# Variants of a nanobody against a bacterial DUF309 domain-containing protein

A lone tryptophan, set in a helix among glutamates and aliphatic side chains, distinguished the site examined on this bacterial DUF309 domain-containing protein. The binder was a nanobody (VHH) of 121 residues. Every structure described here, and every gain, loss or neutral effect, was a computational estimate rather than a measurement.

Target sequence: MPTGPESTKKCQDSPSGQLLLGIRQFNAAQWYECHETLELLWIPATGDLRNLYQGIIQLAIALHHWRNGNFSGAVSLLDGGVGYLRKLPQTCLWIDVEGLIRQAESVKEQLASLGRLGMAELDPDCIPKIVTVSV

Starting nanobody: QVQLVESGGGMVQPGGSLRLSCAASGFEFSDYNMSWVRRAPGKGPEWVSVINVGGDSTSYADSVEGRFTISRDNAKNTLYLQMNSLKPEDTALYYCARSSSAYRGGEKKYWGQGTQVTVSS

The two are predicted to dock like this:
Amino acid sequence: MPTGPESTKKCQDSPSGQLLLGIRQFNAAQWYECHETLELLWIPATGDLRNLYQGIIQLAIALHHWRNGNFSGAVSLLDGGVGYLRKLPQTCLWIDVEGLIRQAESVKEQLASLGRLGMAELDPDCIPKIVTVSV
Amino acid sequence: QVQLVESGGGMVQPGGSLRLSCAASGFEFSDYNMSWVRRAPGKGPEWVSVINVGGDSTSYADSVEGRFTISRDNAKNTLYLQMNSLKPEDTALYYCARSSSAYRGGEKKYWGQGTQVTVSS
Repeated sequence: MPTGPESTKKCQDSPSGQLLLGIRQFNAAQWYECHETLELLWIPATGDLRNLYQGIIQLAIALHHWRNGNFSGAVSLLDGGVGYLRKLPQTCLWIDVEGLIRQAESVKEQLASLGRLGMAELDPDCIPKIVTVSV
Repeated sequence: QVQLVESGGGMVQPGGSLRLSCAASGFEFSDYNMSWVRRAPGKGPEWVSVINVGGDSTSYADSVEGRFTISRDNAKNTLYLQMNSLKPEDTALYYCARSSSAYRGGEKKYWGQGTQVTVSS
């Protein structure tokens, strides 16, 4: 397994500057940019941090697909992203992981109800935001 | 058929420098993040460095930061690793790797054959 700076971090550690940039991008609906930023963290990462980055990346690309009208891509990556995040403790690198999962599941439920033809009607107040918490 | 061909390895004394190159073909080079990975004798692969598609963002393993510089030339489909202040622990087979995608599924990595770097007195 490759080793690098991200391989030595644990969920109780503080987030890197690059993760903070990715969070700002995610929360500004710059989801494609978020994935580009976090993919560089994901490549060397192992363990919980790899799951965290992959989960956030998949949620970001899911929302990118949703905005671009790709229903199946959105639903598939919401499922995938939640799957990776569920492997984590409630908080990881100061991120409220449990809250992010709940938001992603709410979007998935709404998309299932709306269907492909109604996907543009997703409630904009339900678009996920990554919340940081005090440790 | 993705091909990655590393070159530029060799023997060098401690404190020396080498520049590795990786020629890429069979895919759109500018669409992928690229990495250098090394395998020291008797050890598993160790990630060394990564560079984004545009070449403007890079990251390094702690053991090489400040000594190694990754770069790319998308017009020439070539990845580089400038290695300065080499140490015996840098002795390894160095591979160029096309980084996998975190969201398109699969961890299928493409590696070259590697180029040997040997740092010894």

Residues were numbered sequentially along each chain, not by an antibody scheme. Each variant was made from, and compared with, the best design up to that point, called the incumbent.

## V to P at position 53 and S to L at position 57

Both edits lay in CDR2. The starting design had no reliable placement on the target, so its V53 and S57 had no assignable contacts. The sequence containing both edits was predicted to bind far more tightly and became the incumbent.

Binder P53 grazed target E36, and L57 lightly met target E36, T37 and L40. Proline may have stiffened the loop while leucine offered the helix a nonpolar surface, but these faint contacts hardly explained so large a gain, and neither edit was tested alone.

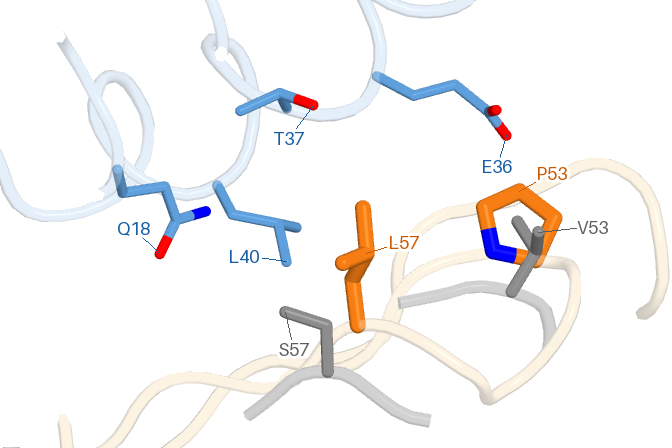
V to P at position 53 and S to L at position 57 near target Q18, E36, T37 and L40, with old side chains gray, new ones orange and target residues blue. Only one of the repeated predictions is pictured each time, with dashes for its possible hydrogen bonds; a bond that most other predictions lack is treated as absent in the text.

## K to D at position 109

Binder K109, in CDR3, had no persistent contact with the target. When the charge reversal was evaluated, it helped predicted binding and was carried forward.

D109 made no lasting contact either, so contacts did not explain the gain. An effect on loop conformation or longer-range electrostatics was possible.

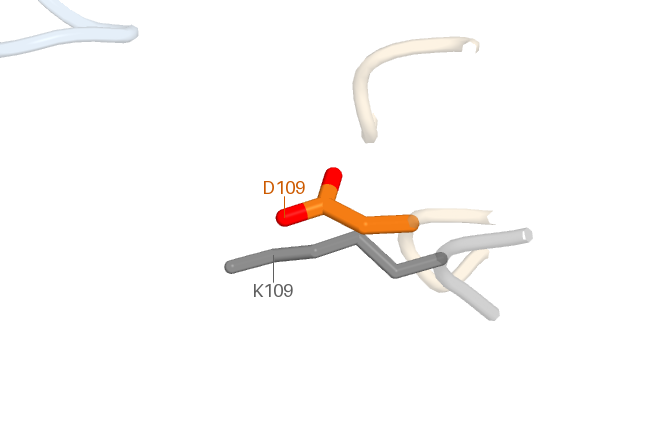
K to D at position 109, with no target residue near enough to be drawn.

## N to F at position 33

Binder N33, in CDR1, hydrogen-bonded to target E39 and rested against target I43. The phenylalanine variant was expected to bind far less avidly than the incumbent and was dropped.

No dependable complex emerged. Phenylalanine could not replace the amide's hydrogen bond, and its ring probably crowded the target helix.

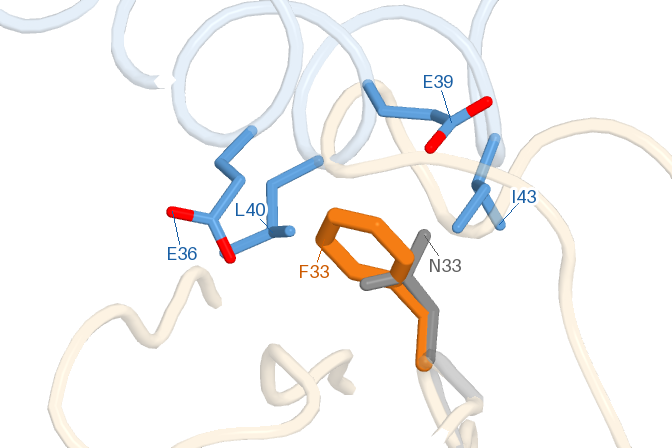
N to F at position 33, laid onto the incumbent's pose beside target E36, E39, L40 and I43.

## N to V at position 33 and N to R at position 52

Binder N33 engaged target E39 and I43, while N52 in CDR2 lay against target L40. Introduced together, the edits impaired modelled binding, and the incumbent stood.

V33 kept the contact with target I43 but not the hydrogen bond. R52 formed salt bridges with target E36 and E39 and still touched L40. In CDR3, however, binder A102 lost its hold on target E39, and binder Y103 left target I57. The salt bridges apparently did not repay these losses, although the two edits could not be judged separately.

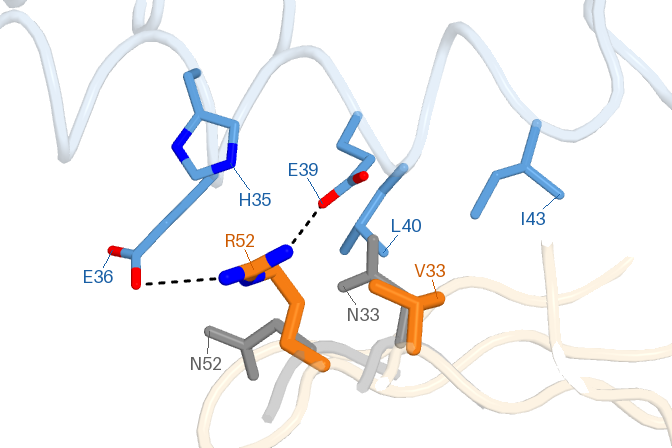
N to V at position 33 and N to R at position 52, with target H35, E36, E39, L40 and I43.

## S to H at position 101

Binder S101, in CDR3, only brushed target E39 and W42. The computed binding outlook for histidine was positive, and the edit joined the incumbent.

H101 touched the same pair just as lightly, leaving the improvement unexplained by contacts. Its polar ring may have suited a spot bordered by both an acid and an aromatic side chain.

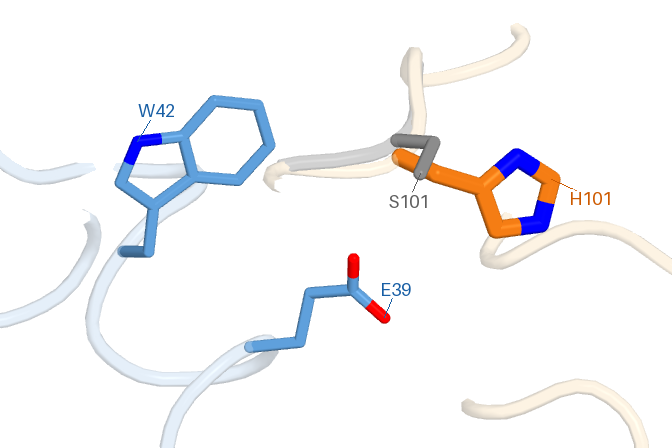
S to H at position 101, beside target E39 and W42.

## N to F at position 33, with H101 present

In the updated incumbent, N33 still bonded to target E39 and touched target I43. With phenylalanine there, predicted affinity fell steeply, so asparagine stayed.

Once again the binder could not be placed with confidence. The same result in both backgrounds suggested that the ring itself fitted poorly at this position.

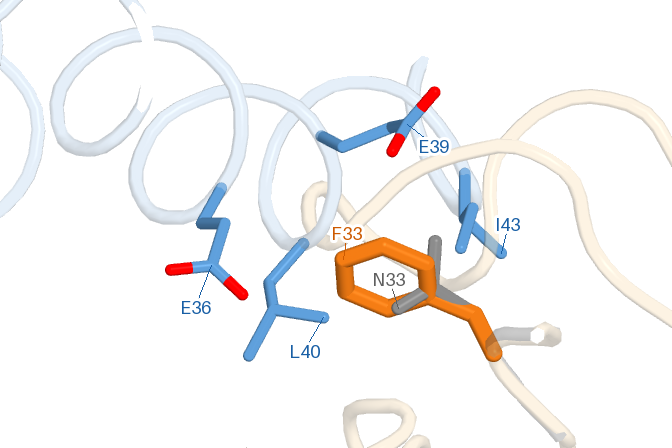
N to F at position 33, superposed on the incumbent's pose with target E36, E39, L40 and I43.

## Y to L at position 103

Binder Y103, in CDR3, lay across target H35, I57, I61 and L77. The sequence containing leucine was predicted to bind far more loosely and was set aside.

L103 reached only target I57 and I61, and the neighbouring binder A102 lost its packing against target E39 and Q54. Hydrophobicity alone seemed insufficient. The broad aromatic ring probably both spanned this patch and helped seat the loop.

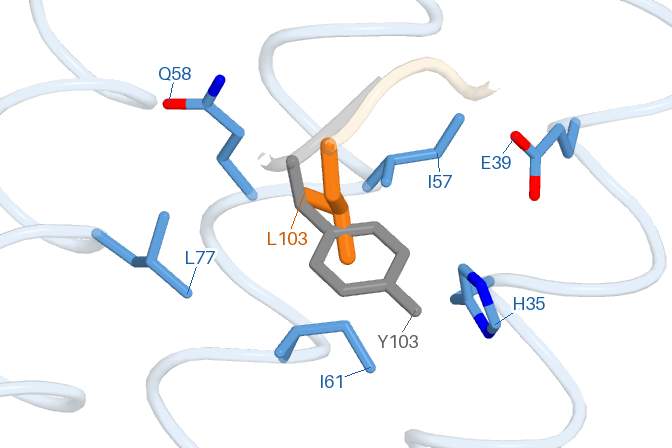
Y to L at position 103, among target H35, I57, I61 and L77.

## L to I at position 57 and D to A at position 109

Binder L57 skimmed target E36 and L40, and D109 now just reached target M1. Evaluated as a pair, the edits greatly hurt computed binding, and neither was kept.

Binder I57 and N52 settled against target L40, while A109 had no stable partner. Branching close to the backbone at position 57, removal of the acid near the target's N terminus, or both could have been responsible.

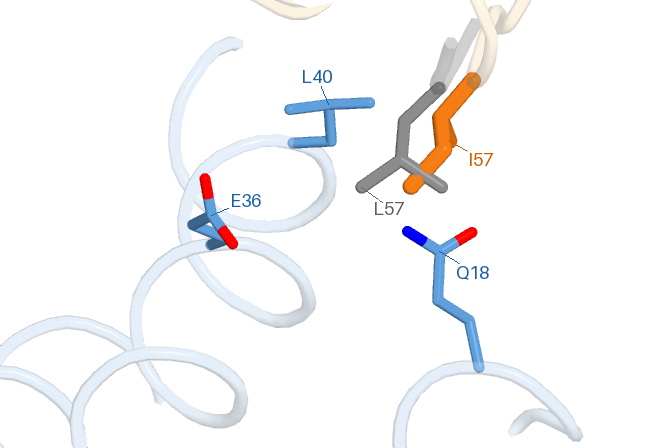
L to I at position 57, near target Q18, E36 and L40.

## A to K at position 102

Binder A102 hydrogen-bonded through its backbone to target E39, Q54 and Q58, and nestled against target E39, W42, Q54 and I57. The lysine variant was expected to bind much less avidly than the incumbent and was discarded.

It gave no well-defined complex. A long, charged side chain probably could not fit where a methyl group had, even with an acidic target residue nearby.

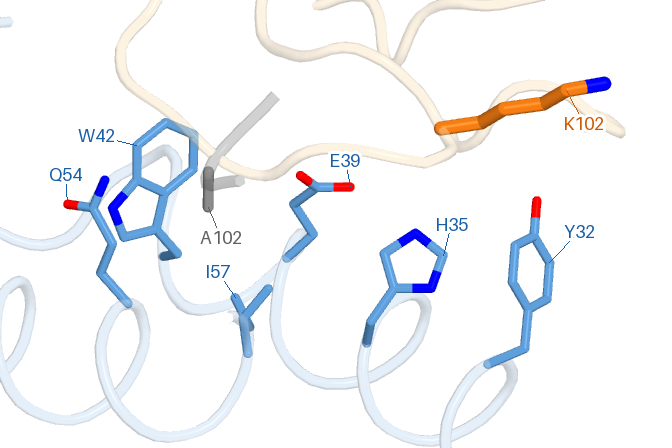
A to K at position 102, laid onto the incumbent's pose among target H35, E39, W42, Q54 and I57.

## V to A at position 50

Binder V50, in CDR2, pressed against target L40 and I43. When introduced, alanine improved predicted binding and was carried forward.

A50 met those residues only faintly, but binder S35 and W47 now lay against target M1, and binder D109 hydrogen-bonded to the M1 backbone. Trimming the side chain may have let the surfaces settle so that the target's N terminus could be engaged.

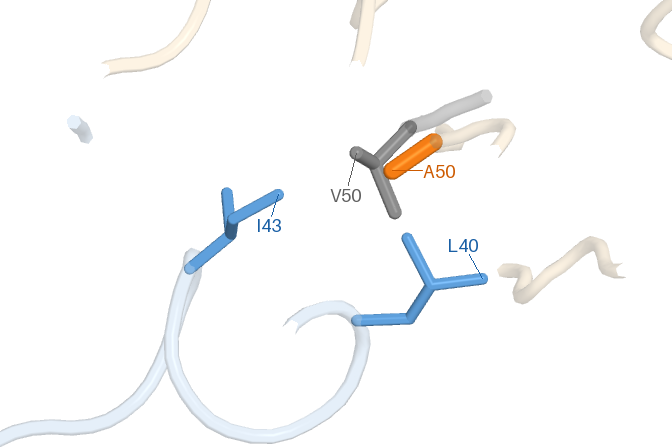
V to A at position 50, facing target L40 and I43.

## A to H at position 102

Binder A102 retained its backbone bonds to target E39, Q54 and Q58 and its packing against E39, W42 and I57. The modelled binding outlook for histidine was strongly negative, and alanine remained.

H102 touched target E39, W42, Q54 and I57, but its backbone bonded only to E39. Binder N52 also lost a hydrogen bond to target E36. The ring likely pushed the loop backbone away from the target glutamines.

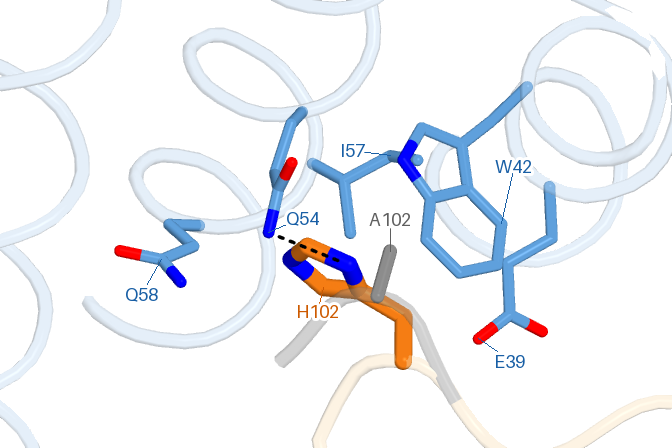
A to H at position 102, with target E39, W42, Q54, I57 and Q58.

## N to Y at position 33 and A to R at position 102

Binder N33 and A102 both bonded to target E39, the former also touching target I43 and the latter filling the recess by target W42, Q54, I57 and Q58. With both edits made, computed affinity dropped sharply, and the incumbent was retained.

Y33 lay against target E39, L40 and I43 without a hydrogen bond. R102 exchanged the alanine's contacts for bonds to target Y32 and H35. Binder S100 picked up target E39, binder Y103 moved from target H35 to Y32, and binder S35 and W47 released target M1. Together, the larger residues appeared to force a shifted, less favorable arrangement.

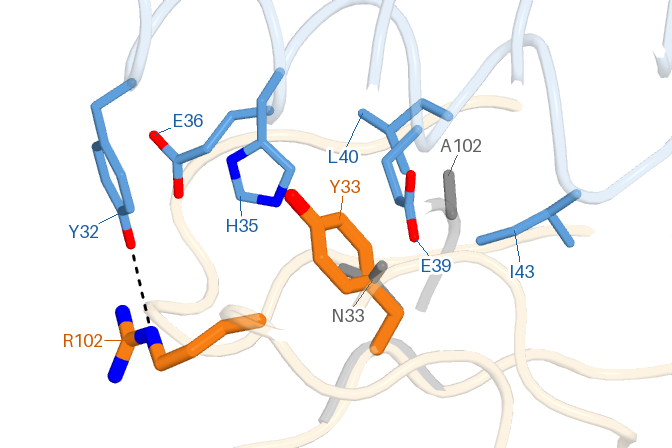
N to Y at position 33 and A to R at position 102, with the old binder laid onto the new pose near target Y32, H35, E39, L40 and I43.

## L to V at position 57

In this incumbent, L57 rested on target E36. The sequence containing valine was predicted to bind more loosely, so leucine was kept.

V57 contacted target L40 instead, as did binder N33. Isoleucine had also leaned toward L40, suggesting that β-branched residues lacked leucine's reach toward the aliphatic part of target E36.

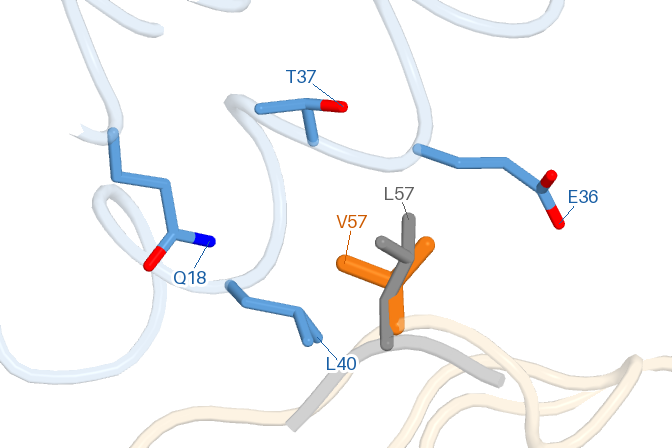
L to V at position 57, near target Q18, E36, T37 and L40.

## H to W at position 101

Binder H101 made only glancing contact with target E39 and W42. On evaluation, tryptophan severely hurt predicted binding and was rejected.

The variant had no trustworthy placement. Although histidine had improved on serine, the larger indole perhaps exceeded the available room or distorted the loop next to binder A102.

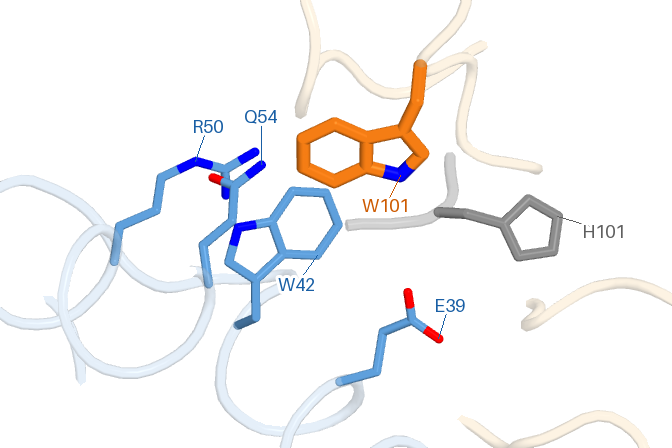
H to W at position 101, superposed on the incumbent's pose with target E39, W42, R50 and Q54.

## S to Y at position 99

Binder S99, in CDR3, sat against target I43. The tyrosine variant was expected to bind less avidly than the incumbent and was not retained.

Y99 still touched target I43, and binder Y103 regained target I57, but binder S35, W47 and D109 lost interactions with target M1. The ring plausibly took up space needed by the target's N terminus.

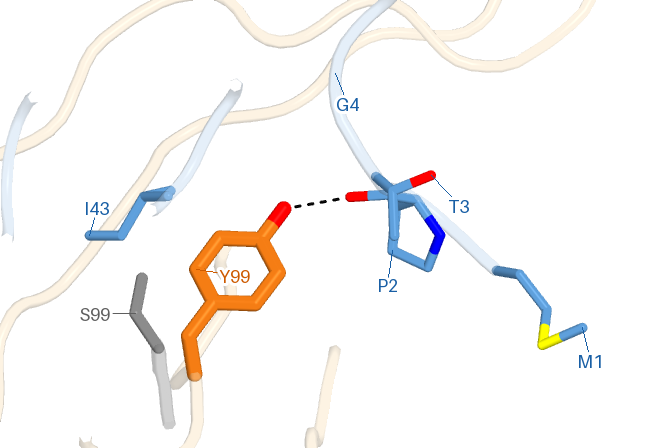
S to Y at position 99, beside target M1, P2, T3, G4 and I43.

## A to S at position 102

Binder A102 was enclosed by target E39, W42 and I57, its backbone bonded to target E39, Q54 and Q58. Introducing serine had essentially no effect on modelled binding, and the incumbent kept alanine.

S102 preserved those backbone bonds, touched target W42 and Q54, and added a side-chain bond to target E39. Binder N33 lost its own bond to E39, so one interaction may simply have replaced another. Serine was apparently small enough to leave the backbone seated.

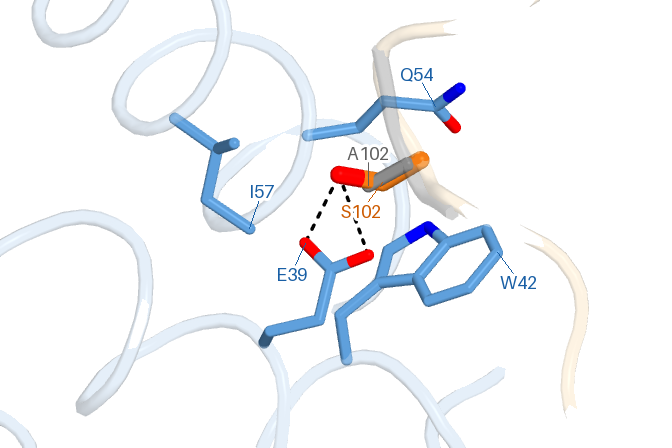
A to S at position 102, among target E39, W42, Q54 and I57.

## H to L at position 101 and Y to L at position 103

Binder H101 brushed target E39 and W42, while Y103 covered target H35 and I61. With leucine at both positions, predicted affinity declined markedly, and the variant was dropped.

No convincing complex was obtained. Leucine at position 103 had already been costly in an earlier background and probably contributed, while the share due to position 101 remained unknown.

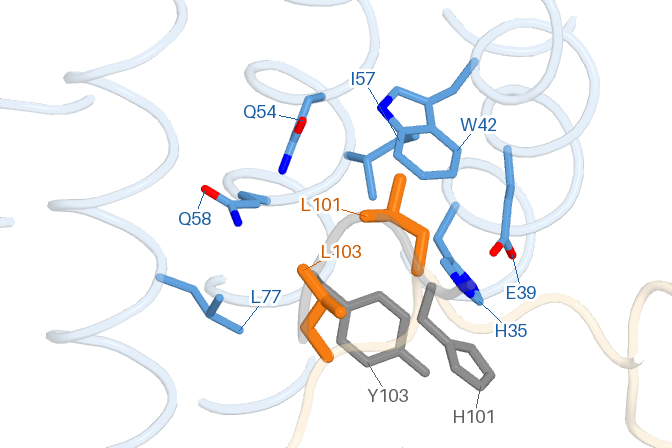
H to L at position 101 and Y to L at position 103, laid onto the incumbent's pose with target H35, E39, W42, I57 and L77.

## S to D at position 99 and Y to N at position 103

Binder S99 contacted target I43, and Y103 contacted target H35 and I61. The sequence containing both edits was computed to bind far more loosely, leaving the incumbent unchanged.

D99 still met target I43, whereas N103 kept only target I61. Placing a charge against isoleucine and removing an aromatic ring from a largely nonpolar patch were both plausible costs, which this variant did not separate.

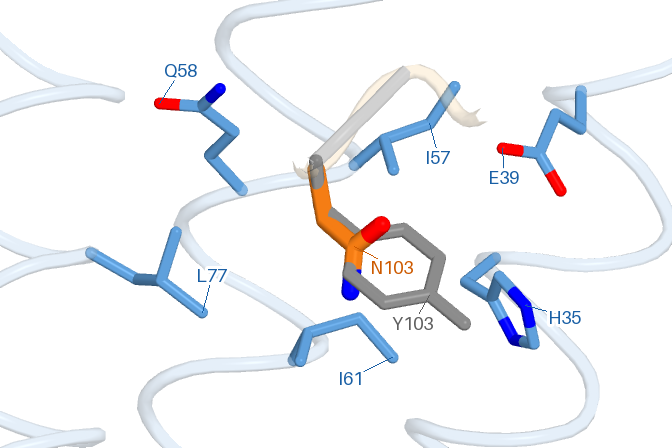
Y to N at position 103, with target H35, I57, I61 and L77.

## The final design and the preferences of the site

The best design carried V to A at position 50, V to P at position 53, S to L at position 57, S to H at position 101 and K to D at position 109. It was predicted to bind far better than the start, through a confidently modelled interface.

Final nanobody: QVQLVESGGGMVQPGGSLRLSCAASGFEFSDYNMSWVRRAPGKGPEWVSAINPGGDLTSYADSVEGRFTISRDNAKNTLYLQMNSLKPEDTALYYCARSSHAYRGGEKDYWGQGTQVTVSS

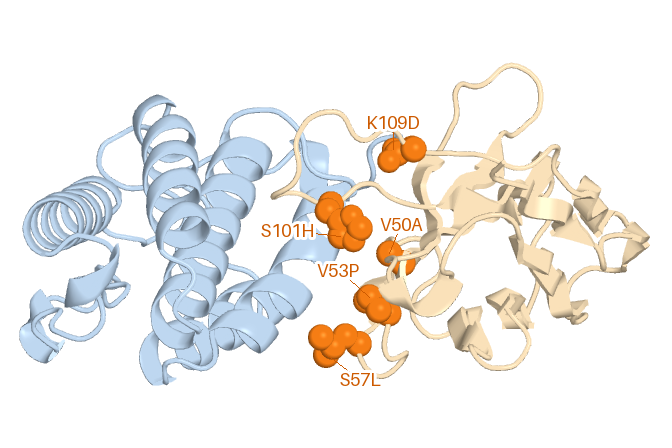
The whole final complex, with the target pale blue, the binder pale orange and side chains that differ from the start as orange spheres.

Above all, the predictions favored a CDR3 with a small residue beside an aromatic one. Alanine or serine at binder position 102 let the backbone bond to target E39, Q54 and Q58, while tyrosine at 103 covered target H35 and I61. Around this core, they favored a compact amide at 33 for target E39, with binder N52 bonding to target E36 and S59 lying against target L40. Leucine was preferred at 57, alongside the proline introduced with it at 53, and histidine at 101.

Small residues at binder positions 50 and 99 appeared to leave room for the target's N terminus. There, binder S35, W47 and the favored aspartate at 109 held target M1, while framework residues V37, P45 and W111 surrounded target P2.

The predictions disfavored bulk at binder positions 33, 99 and 102, tryptophan at 101, β-branching at 57 and loss of the ring at 103. Extra salt bridges or packing brought no predicted benefit in variants that disturbed the backbone hydrogen bonds of position 102.